Changing an antibody against a bacterial four helix bundle protein

The target is a bacterial four helix bundle protein, or possibly one domain of it: MKENLIADKTYDFAIKMVFLSKKLYAQNEYVLSRQILKSGTSIGANVEEAIGGISKKDFRAKMAISYKEARETNYWLRILRDTNYIEIEEFNYLNGEITSILKILYKIIESSKE

The starting antibody Fv, numbered sequentially along each chain, is: VH: QVQLQESGPGLVKPSETLSLTCTVSGFSVNQYDLHWVRQAPGKGLEWLGVILYDGETYYNTPFTSRLTISVDTSKNQFSLKLSSVTAADTAVYYCARSLGSSFDHWGQGTLVTVSS VL: EIVLTQSPDFQSVTPKEKVTITCRASQSVFHNLHWYQQKPDQSPKLLIKHAIILESGIPSRFSGSGSGTDFTLTINSLEAEDAATYYCQQSFSKPRTFGQGTKLEIK

Co-folded model of the target and the binder:
């Protein structure tokens, strides 16, 4: 059940990363736009791999990878804010979304240690 | 299949508390953000508030002192209580779910009339 | 609070025509704008999410465009069943807000 929530939230977030990447590319920012697109869409990709896995260890390992991608994405968002590539209002919104994802992933990983 | 269904009294007296329940199926109430939206007769949609998957609540400004949204995970329900109602609170009340963006599923709505 | 203003409030339309409805936000909501259809005595139905993404099961004659403050819902080749009220809604900030609605009637 929590897997469905996180799968849906991370897919929705990936859509927002595609929009952000397209906006950055249109502003002639090609390096950070690619980095955040990769990490931002990998969050959900690893969740999907975890759901398709056949063992608790595989599930937890994939969720841990998803968590790392989410932390990397948060890092890129902060850089984009501090270098004025995204507006503070957009950052606050996306930061709220990634923070929610991080909290859910952390709880999933902790509950799967048993 | 995902379903949401509102239930509660269709008539409430002024100054009393309007109380509605939304029963959901096809998902658990602690897996989505759950909203109440209302529509006065002949008028547009008005967002009342949300209870997030983790239990946090946010209410639209005019309702912060009168509105309570809560969840009962054992019954797979969430509810609305709106105190001190007036005729202005007469509306069709909808429950709806979201995953941090659009409202992808709605209940069928229930009319609540505030009348003496 | 972000105010969404739709245009027009009301439009009488002929089947098979192209119809456009606009929604203007009082500040940027980026792509966090969604469109709903509400037929008489029914609950709203999601048509377009994230400004441009067609919801599963919605006919391809519906499309959305725009970002930031200016958004458009387009119905290509209107059908009689499309007579309804249409609402835009933003999910960028709380409180979530709806436009005032655009009612389409068939001539």
């Amino acid at each position: 059940m929590k897997e469905n929530l996180i799968a849906d939230k991370t897919y929705d977030f990936a859509i927002k990363m595609v929009f952000l990447s397209k906006k950055l590319y249109a502003q002639n920012e090609y390096v950070l736009s690619r980095q955040i697109l990769k990490s931002g869409t990998s969050i959900g990709a690893n969740v999907e791999e975890a759901i398709g896995g056949i063992s608790k260890k595989d599930f937890r390992a994939k969720m841990a990878i998803s968590y790392k991608e989410a932390r990397e994405t948060n890092y890129w968002l902060r850089i984009l804010r501090d270098t004025n590539y995204i507006e503070i209002e957009e950052f606050n919104y996306l930061n709220g979304e990634i923070t929610s994802i991080l909290k859910i992933l952390y709880k999933i990983i902790e509950s799967s240690k048993e | 299949q995902v379903q949401l269904q509102e239930s509660g009294p269709g008539l409430v007296k002024p100054s009393e508390t309007l109380s509605l329940t939304c029963t959901v199926s096809g998902f658990s109430v602690n897996q989505y953000d759950l909203h109440w939206v209302r529509q006065a007769p002949g008028k547009g949609l008005e967002w009342l508030g949300v209870i997030l998957y983790d239990g946090e609540t946010y209410y639209n400004t005019p309702f912060t002192s009168r509105l309570t949204i809560s969840v009962d995970t054992s019954k797979n329900q969430f509810s609305l209580k709106l105190s001190s109602v007036t005729a202005a609170d007469t509306a069709v009340y909808y429950c709806a779910r979201s995953l941090g963006s659009s409202f992808d599923h709605w209940g069928q709505g229930t009319l609540v009339t505030v009348s003496s | 609070e972000i105010v969404l203003t739709q245009s027009p409030d009301f439009q009488s339309v002929t089947p098979k025509e192209k119809v456009t409805i606009t929604c203007r936000a009082s500040q940027s909501v980026f792509h966090n704008l969604h469109w709903y259809q509400q037929k008489p005595d029914q609950s709203p139905k999601l048509l377009i999410k994230h400004a441009i993404i067609l919801e599963s099961g919605i006919p391809s004659r519906f499309s959305g465009s725009g970002s930031g403050t200016d958004f458009t819902l387009t119905i290509n080749s209107l059908e009689a069943e499309d007579a309804a009220t249409y609402y835009c809604q933003q999910s960028f900030s709380k409180p979530r807000t709806f436009g005032q609605g655009t009612k389409l009637e068939i001539k």

Every structure and every effect on binding here is computed, not measured.

Would you expect changing heavy Leu99 to Val, in CDR-H3, to destabilise the complex? No, the complex is predicted to be more stable, and this design becomes the current lead. Leucine lies against target Leu5, Asp8 and Lys9, while the shorter valine keeps only Asp8. Heavy Tyr32 now settles against target Leu5, so the smaller side chain may let the neighbouring loop fit better.

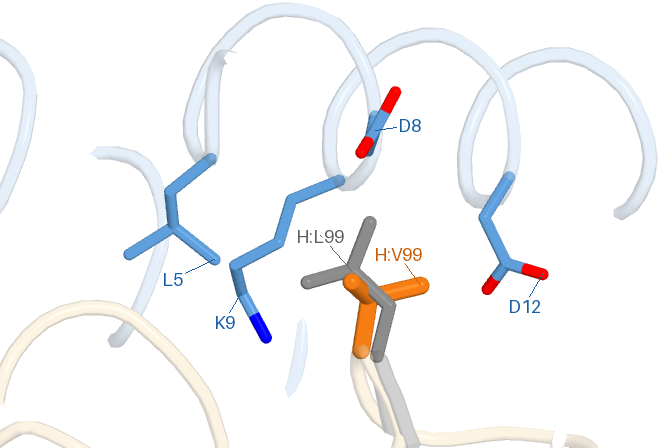
Heavy Leu99 to Val, with the old side chain in gray, the new one in orange, and target Leu5, Asp8, Lys9 and Asp12 in blue. These views use one predicted model apiece and draw its polar contacts as dashes; the text counts only contacts that most of the models share.

Does light His31 to Phe, in CDR-L1, make a better or a worse binder? A worse one, by prediction, so histidine stays. Either ring rests on target Phe19, so the local contact does not explain the loss. Farther away, heavy Val99 reaches target Lys9, while heavy Tyr32 leaves target Leu5.

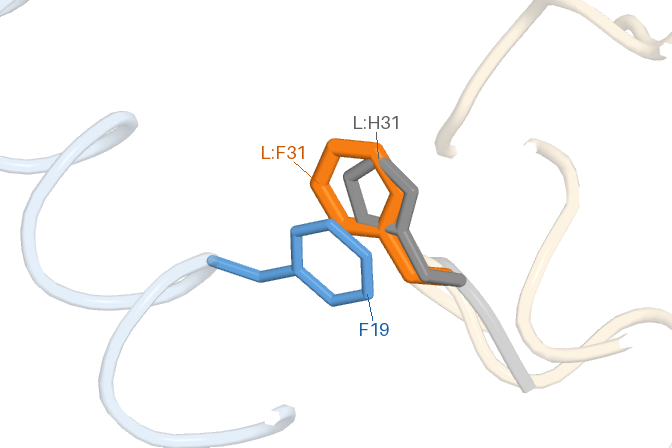
Light His31 to Phe, beside target Phe19.

Take heavy Gln31 to Ile in CDR-H1, light His31 to Ala, and light His50 to Met in CDR-L2: gain, loss or wash? A large predicted loss, and the current lead stands. Isoleucine makes fuller contact with target Leu5, and alanine still reaches target Phe19. Methionine also keeps Phe19, but trades target Ile15 for Lys16 and gives up histidine's hydrogen bond to target Asp12. Depriving that carboxylate of a partner is a plausible cost, though the three changes cannot be separated.

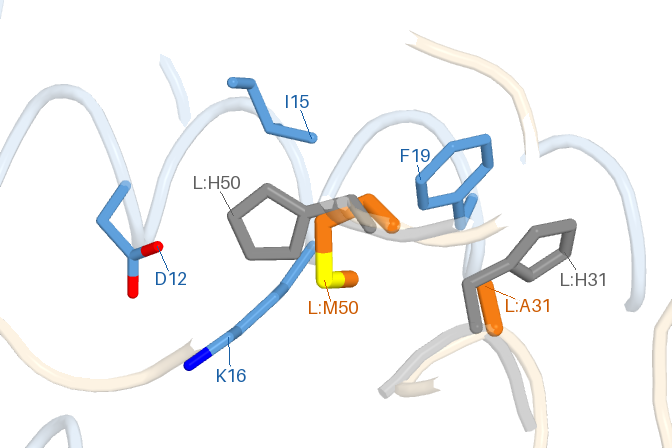
Light His50 to Met and His31 to Ala, with target Asp12, Ile15, Lys16 and Phe19.

Would heavy Tyr32 to Phe in CDR-H1, light Phe30 to Asn in CDR-L1 and light Ile52 to Val in CDR-L2 destabilise the complex? Yes, that is the prediction, and none is kept. In the current lead, heavy Tyr32 hydrogen bonds to target Glu3, Asp8 and the backbone of Asn4, and leans on Leu5. Phenylalanine, lacking the hydroxyl, merely rests against Glu3. Asparagine only grazes target Lys23 and Glu90, where the old ring lay against Glu90, and valine keeps target Phe19. Both the lost bonds and the lost ring could contribute.

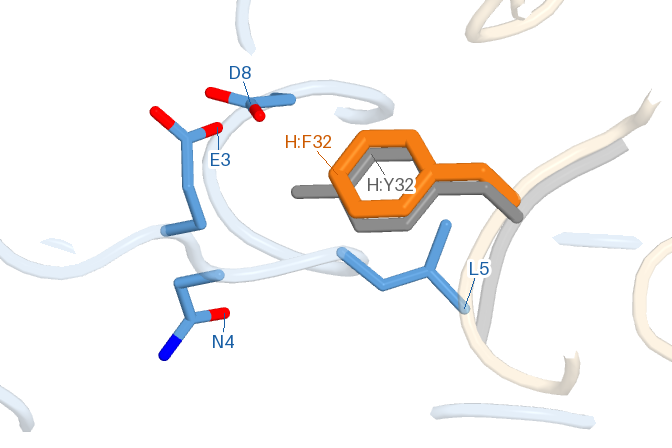
Heavy Tyr32 to Phe, with target Glu3, Asn4, Leu5 and Asp8.

Is the binder better or worse with heavy Tyr32 to Gln, plus light Phe30 to Arg and Asn32 to Ser in CDR-L1? It is predicted to be far worse, so all three are dropped. Glutamine keeps target Leu5 but none of tyrosine's hydrogen bonds. Arginine forms salt bridges with target Glu87 and Glu90, yet brings its positive charge close to target Lys23. Serine preserves asparagine's hydrogen bond to target Tyr93 without the packing. Elsewhere, heavy Ser101 gains a hydrogen bond to target Lys16, and heavy Tyr53 loses one to target Ser100. The new attractions apparently cannot cover the combined costs.

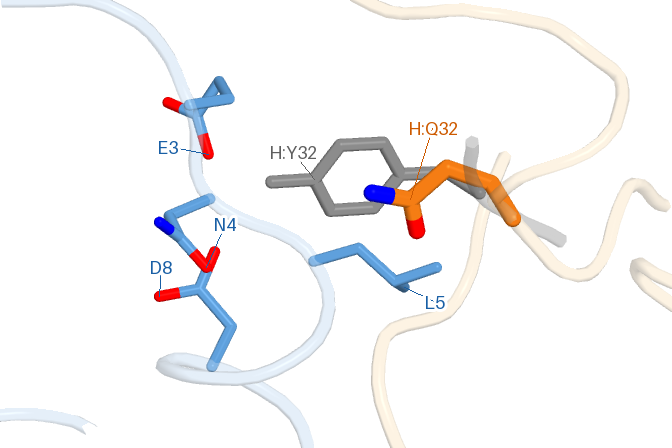
Heavy Tyr32 to Gln, with target Glu3, Asn4, Leu5 and Asp8.

Gain, loss or wash for light Asn32 to Ser, light Ile52 to Phe and, in CDR-L3, light Phe92 to His? A large computed loss, leaving the current lead in place. Beforehand, light Asn32 holds target Tyr93, light Ile52 meets target Phe19, and light Phe92 lies across target Glu89, Glu90 and Tyr93. The changed antibody cannot be placed reliably on the target, so there are no new contacts to explain the result.

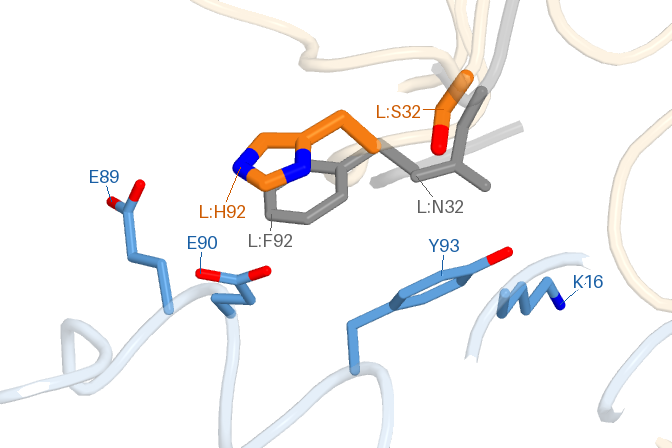
Light Phe92 to His and Asn32 to Ser, with target Lys16, Glu89, Glu90 and Tyr93.

Would you expect light Phe92 to Ala alone to destabilise the complex? Yes, predicted stability falls sharply, and phenylalanine stays. A methyl group only brushes target Tyr93 and misses Glu89 and Glu90. Heavy Tyr53 and Val99 both pick up target Lys9, but that does not make up for it. The broad surface of the ring seems to matter here.

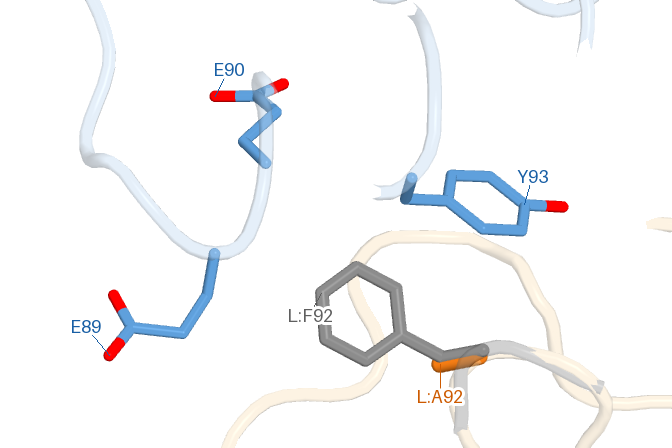
Light Phe92 to Ala, with target Glu89, Glu90 and Tyr93.

Does light Phe92 to Arg give a better or a worse binder? A far worse one, as modelled, and it is discarded. Despite the nearby acids, arginine forms no salt bridge and only skims target Glu89 and Tyr93. Heavy Tyr53 also loses its hydrogen bond to target Ser100. Together with the alanine round, this suggests that neither length nor opposite charge replaces a flat nonpolar ring at this spot.

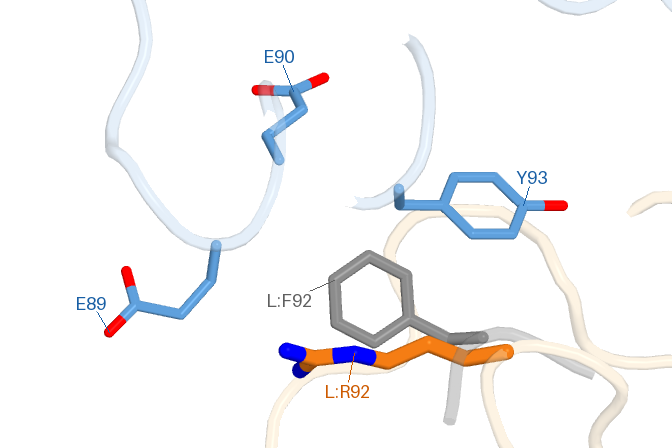
Light Phe92 to Arg, with target Glu89, Glu90 and Tyr93.

What about heavy Gln31 to Glu, light His31 to Tyr and, in CDR-L2, light Glu55 to Gln: gain, loss or wash? A predicted loss, so the set is dropped. Heavy position 31 goes from grazing target Leu5 to resting on target Lys2. Tyrosine keeps target Phe19, and light position 55 has no lasting contact either way. Target Glu3, however, loses its packing with heavy Val2 and its salt bridge with heavy Arg97. No single change can take the blame.

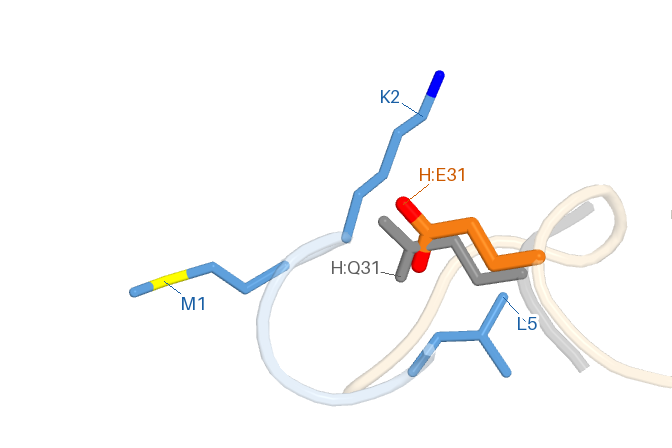
Heavy Gln31 to Glu, with target Met1, Lys2 and Leu5.

Should heavy Ser101 to Arg, in CDR-H3, destabilise the complex? Yes, severely, according to the prediction, and serine stays. Serine hydrogen bonds to target Asp12. Arginine gives that up to reach target Tyr93 and form a salt bridge with Glu97, placing its charge near target Lys16. The lost bond and the repulsion probably outweigh the new contacts.

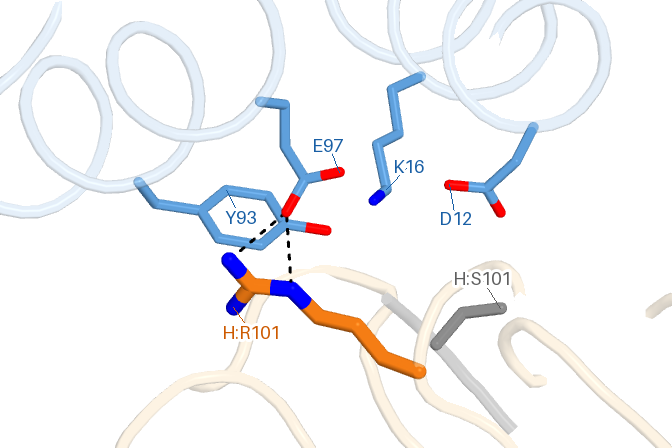
Heavy Ser101 to Arg, with target Asp12, Lys16, Tyr93 and Glu97.

Better or worse with light His31 to Glu? Predicted binding is worse, and histidine is retained. Glutamate still lies against target Phe19, but heavy Tyr32 slips off target Leu5, as it does with phenylalanine at light position 31. Histidine may help set how the whole antibody sits, though its own contact does not show how.

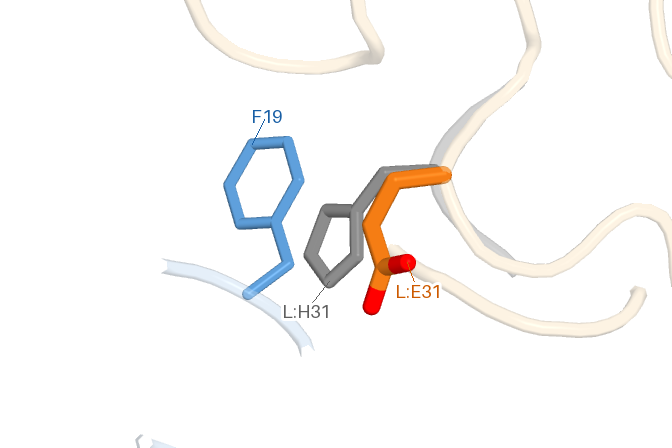
Light His31 to Glu, beside target Phe19.

Is light Ile52 to Val, on its own, a gain, a loss or a wash? A predicted wash, and the current lead keeps isoleucine. Both branched side chains reach target Phe19, so the extra carbon seems dispensable. The earlier loss involving this valine therefore more likely comes from the changes that accompanied it.

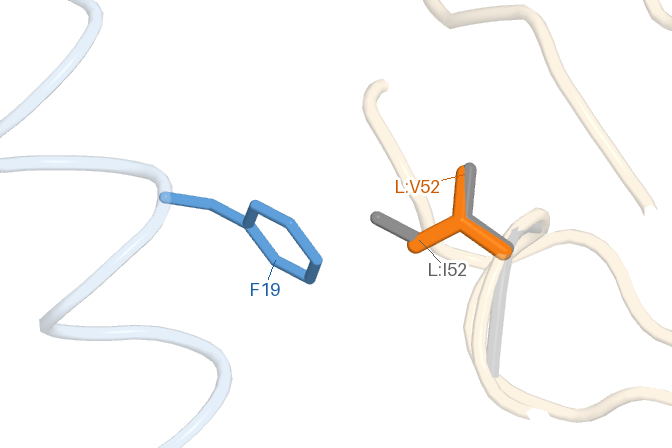
Light Ile52 to Val, beside target Phe19.

Would you expect heavy Gln31 to Glu, light Phe30 to Tyr and, in CDR-L3, light Pro95 to Leu to destabilise the complex? No, it is predicted to be stabilised, and all three enter the current lead. Tyrosine keeps the ring against target Glu90 and adds a hydrogen bond to target Glu87. Glutamate only brushes target Met1, Lys2 and Leu5, and neither residue at light position 95 holds the target. Heavy Val2 and Arg97 again lose target Glu3. The added hydroxyl is an attractive explanation, but this round does not isolate it.

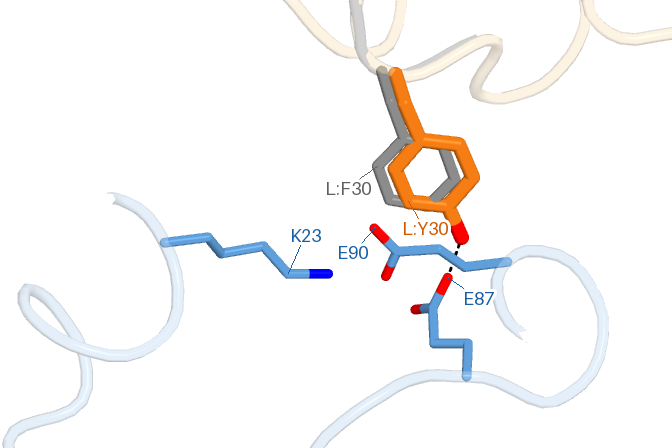
Light Phe30 to Tyr, with target Lys23, Glu87 and Glu90.

Do heavy Asn30 to Gly and Asp33 to Glu, both in CDR-H1, with light Ile52 to Val, make a better or a worse binder? Neither: predicted binding is comparable, and the current lead stands. Glycine loses a faint contact with target Lys2, and valine keeps target Phe19. Glutamate, longer than aspartate, reaches target Lys9 for a salt bridge, while heavy Val2 and Arg97 regain target Glu3. These charge pairs may add little because forming them means shedding bound water.

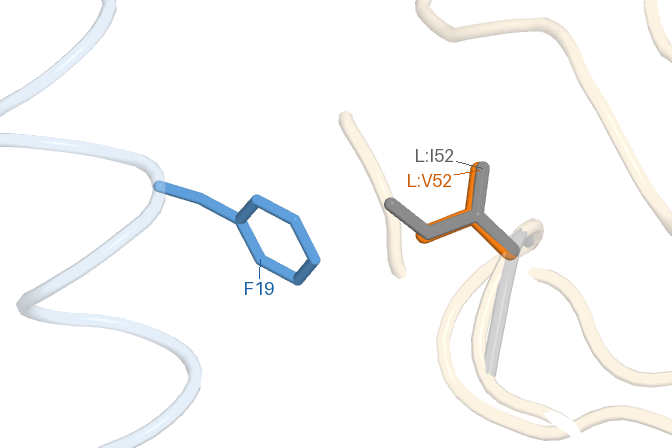
Light Ile52 to Val, beside target Phe19.

Consider heavy Asn30 to Gly with heavy Ser98 to Gln and Phe103 to Leu, both in CDR-H3: gain, loss or wash? A predicted gain, and this becomes the current lead. The faint contact with target Lys2 disappears, and none of the new residues steadily touches the target. Around them, heavy Glu31 hydrogen bonds to target Asn4 and heavy Tyr53 meets target Lys9. Target Asp8 exchanges its hydrogen bond with heavy Tyr32 for one with the backbone of heavy Gly100. The benefit is probably indirect, through loop shape, and belongs to the set as a whole.

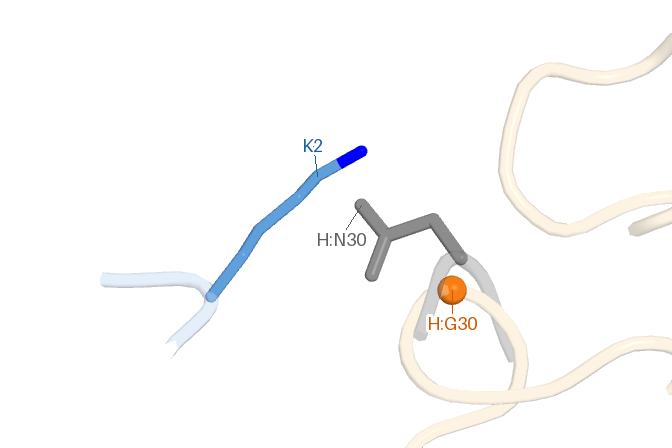
Heavy Asn30 to Gly, beside target Lys2.

This design is the best overall and is predicted to bind far better than the start. It carries heavy Gly30, Glu31, Gln98, Val99 and Leu103, with light Tyr30 and Leu95.

Its sequence is: VH: QVQLQESGPGLVKPSETLSLTCTVSGFSVGEYDLHWVRQAPGKGLEWLGVILYDGETYYNTPFTSRLTISVDTSKNQFSLKLSSVTAADTAVYYCARQVGSSLDHWGQGTLVTVSS VL: EIVLTQSPDFQSVTPKEKVTITCRASQSVYHNLHWYQQKPDQSPKLLIKHAIILESGIPSRFSGSGSGTDFTLTINSLEAEDAATYYCQQSFSKLRTFGQGTKLEIK

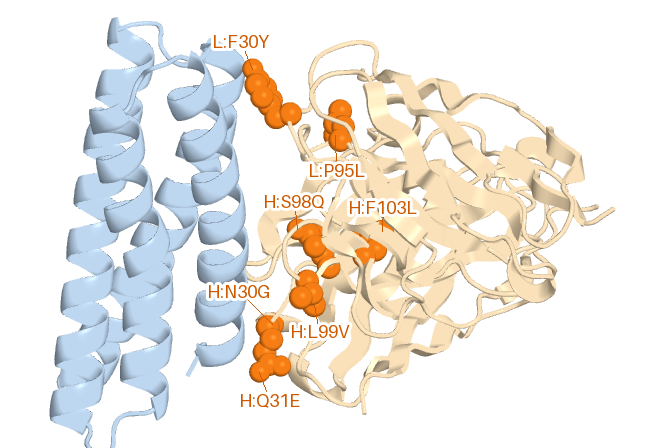
The whole final complex, with the target in pale blue, the antibody in pale orange and the side chains that differ from the start as orange spheres.

So what does this target want from a binder? On the light chain, the predictions favour phenylalanine at 92 against target Glu89 and Tyr93, and histidine at 31 on target Phe19, with either isoleucine or valine at 52. With less certainty, since they were changed only in groups, they favour tyrosine at 30 for target Glu87 and Glu90, asparagine at 32 for target Tyr93, and histidine at 50 for target Asp12. On the heavy chain, they favour compact valine at 99 and small, polar serine at 101, which ends up bonded to target Asp12 and Lys16. Heavy Tyr53, against target Leu5, Lys9, Ser100 and Ile104, and light Ile53, against target Ile15, also carry the modelled interface, though neither is varied.

The predictions discourage removing the ring at light 92, placing arginine beside the target's lysines and, more tentatively, replacing heavy Tyr32. Added salt bridges bring no predicted gain in these rounds, and the favoured designs keep their rings packed and supply hydrogen bonds to the target's acids.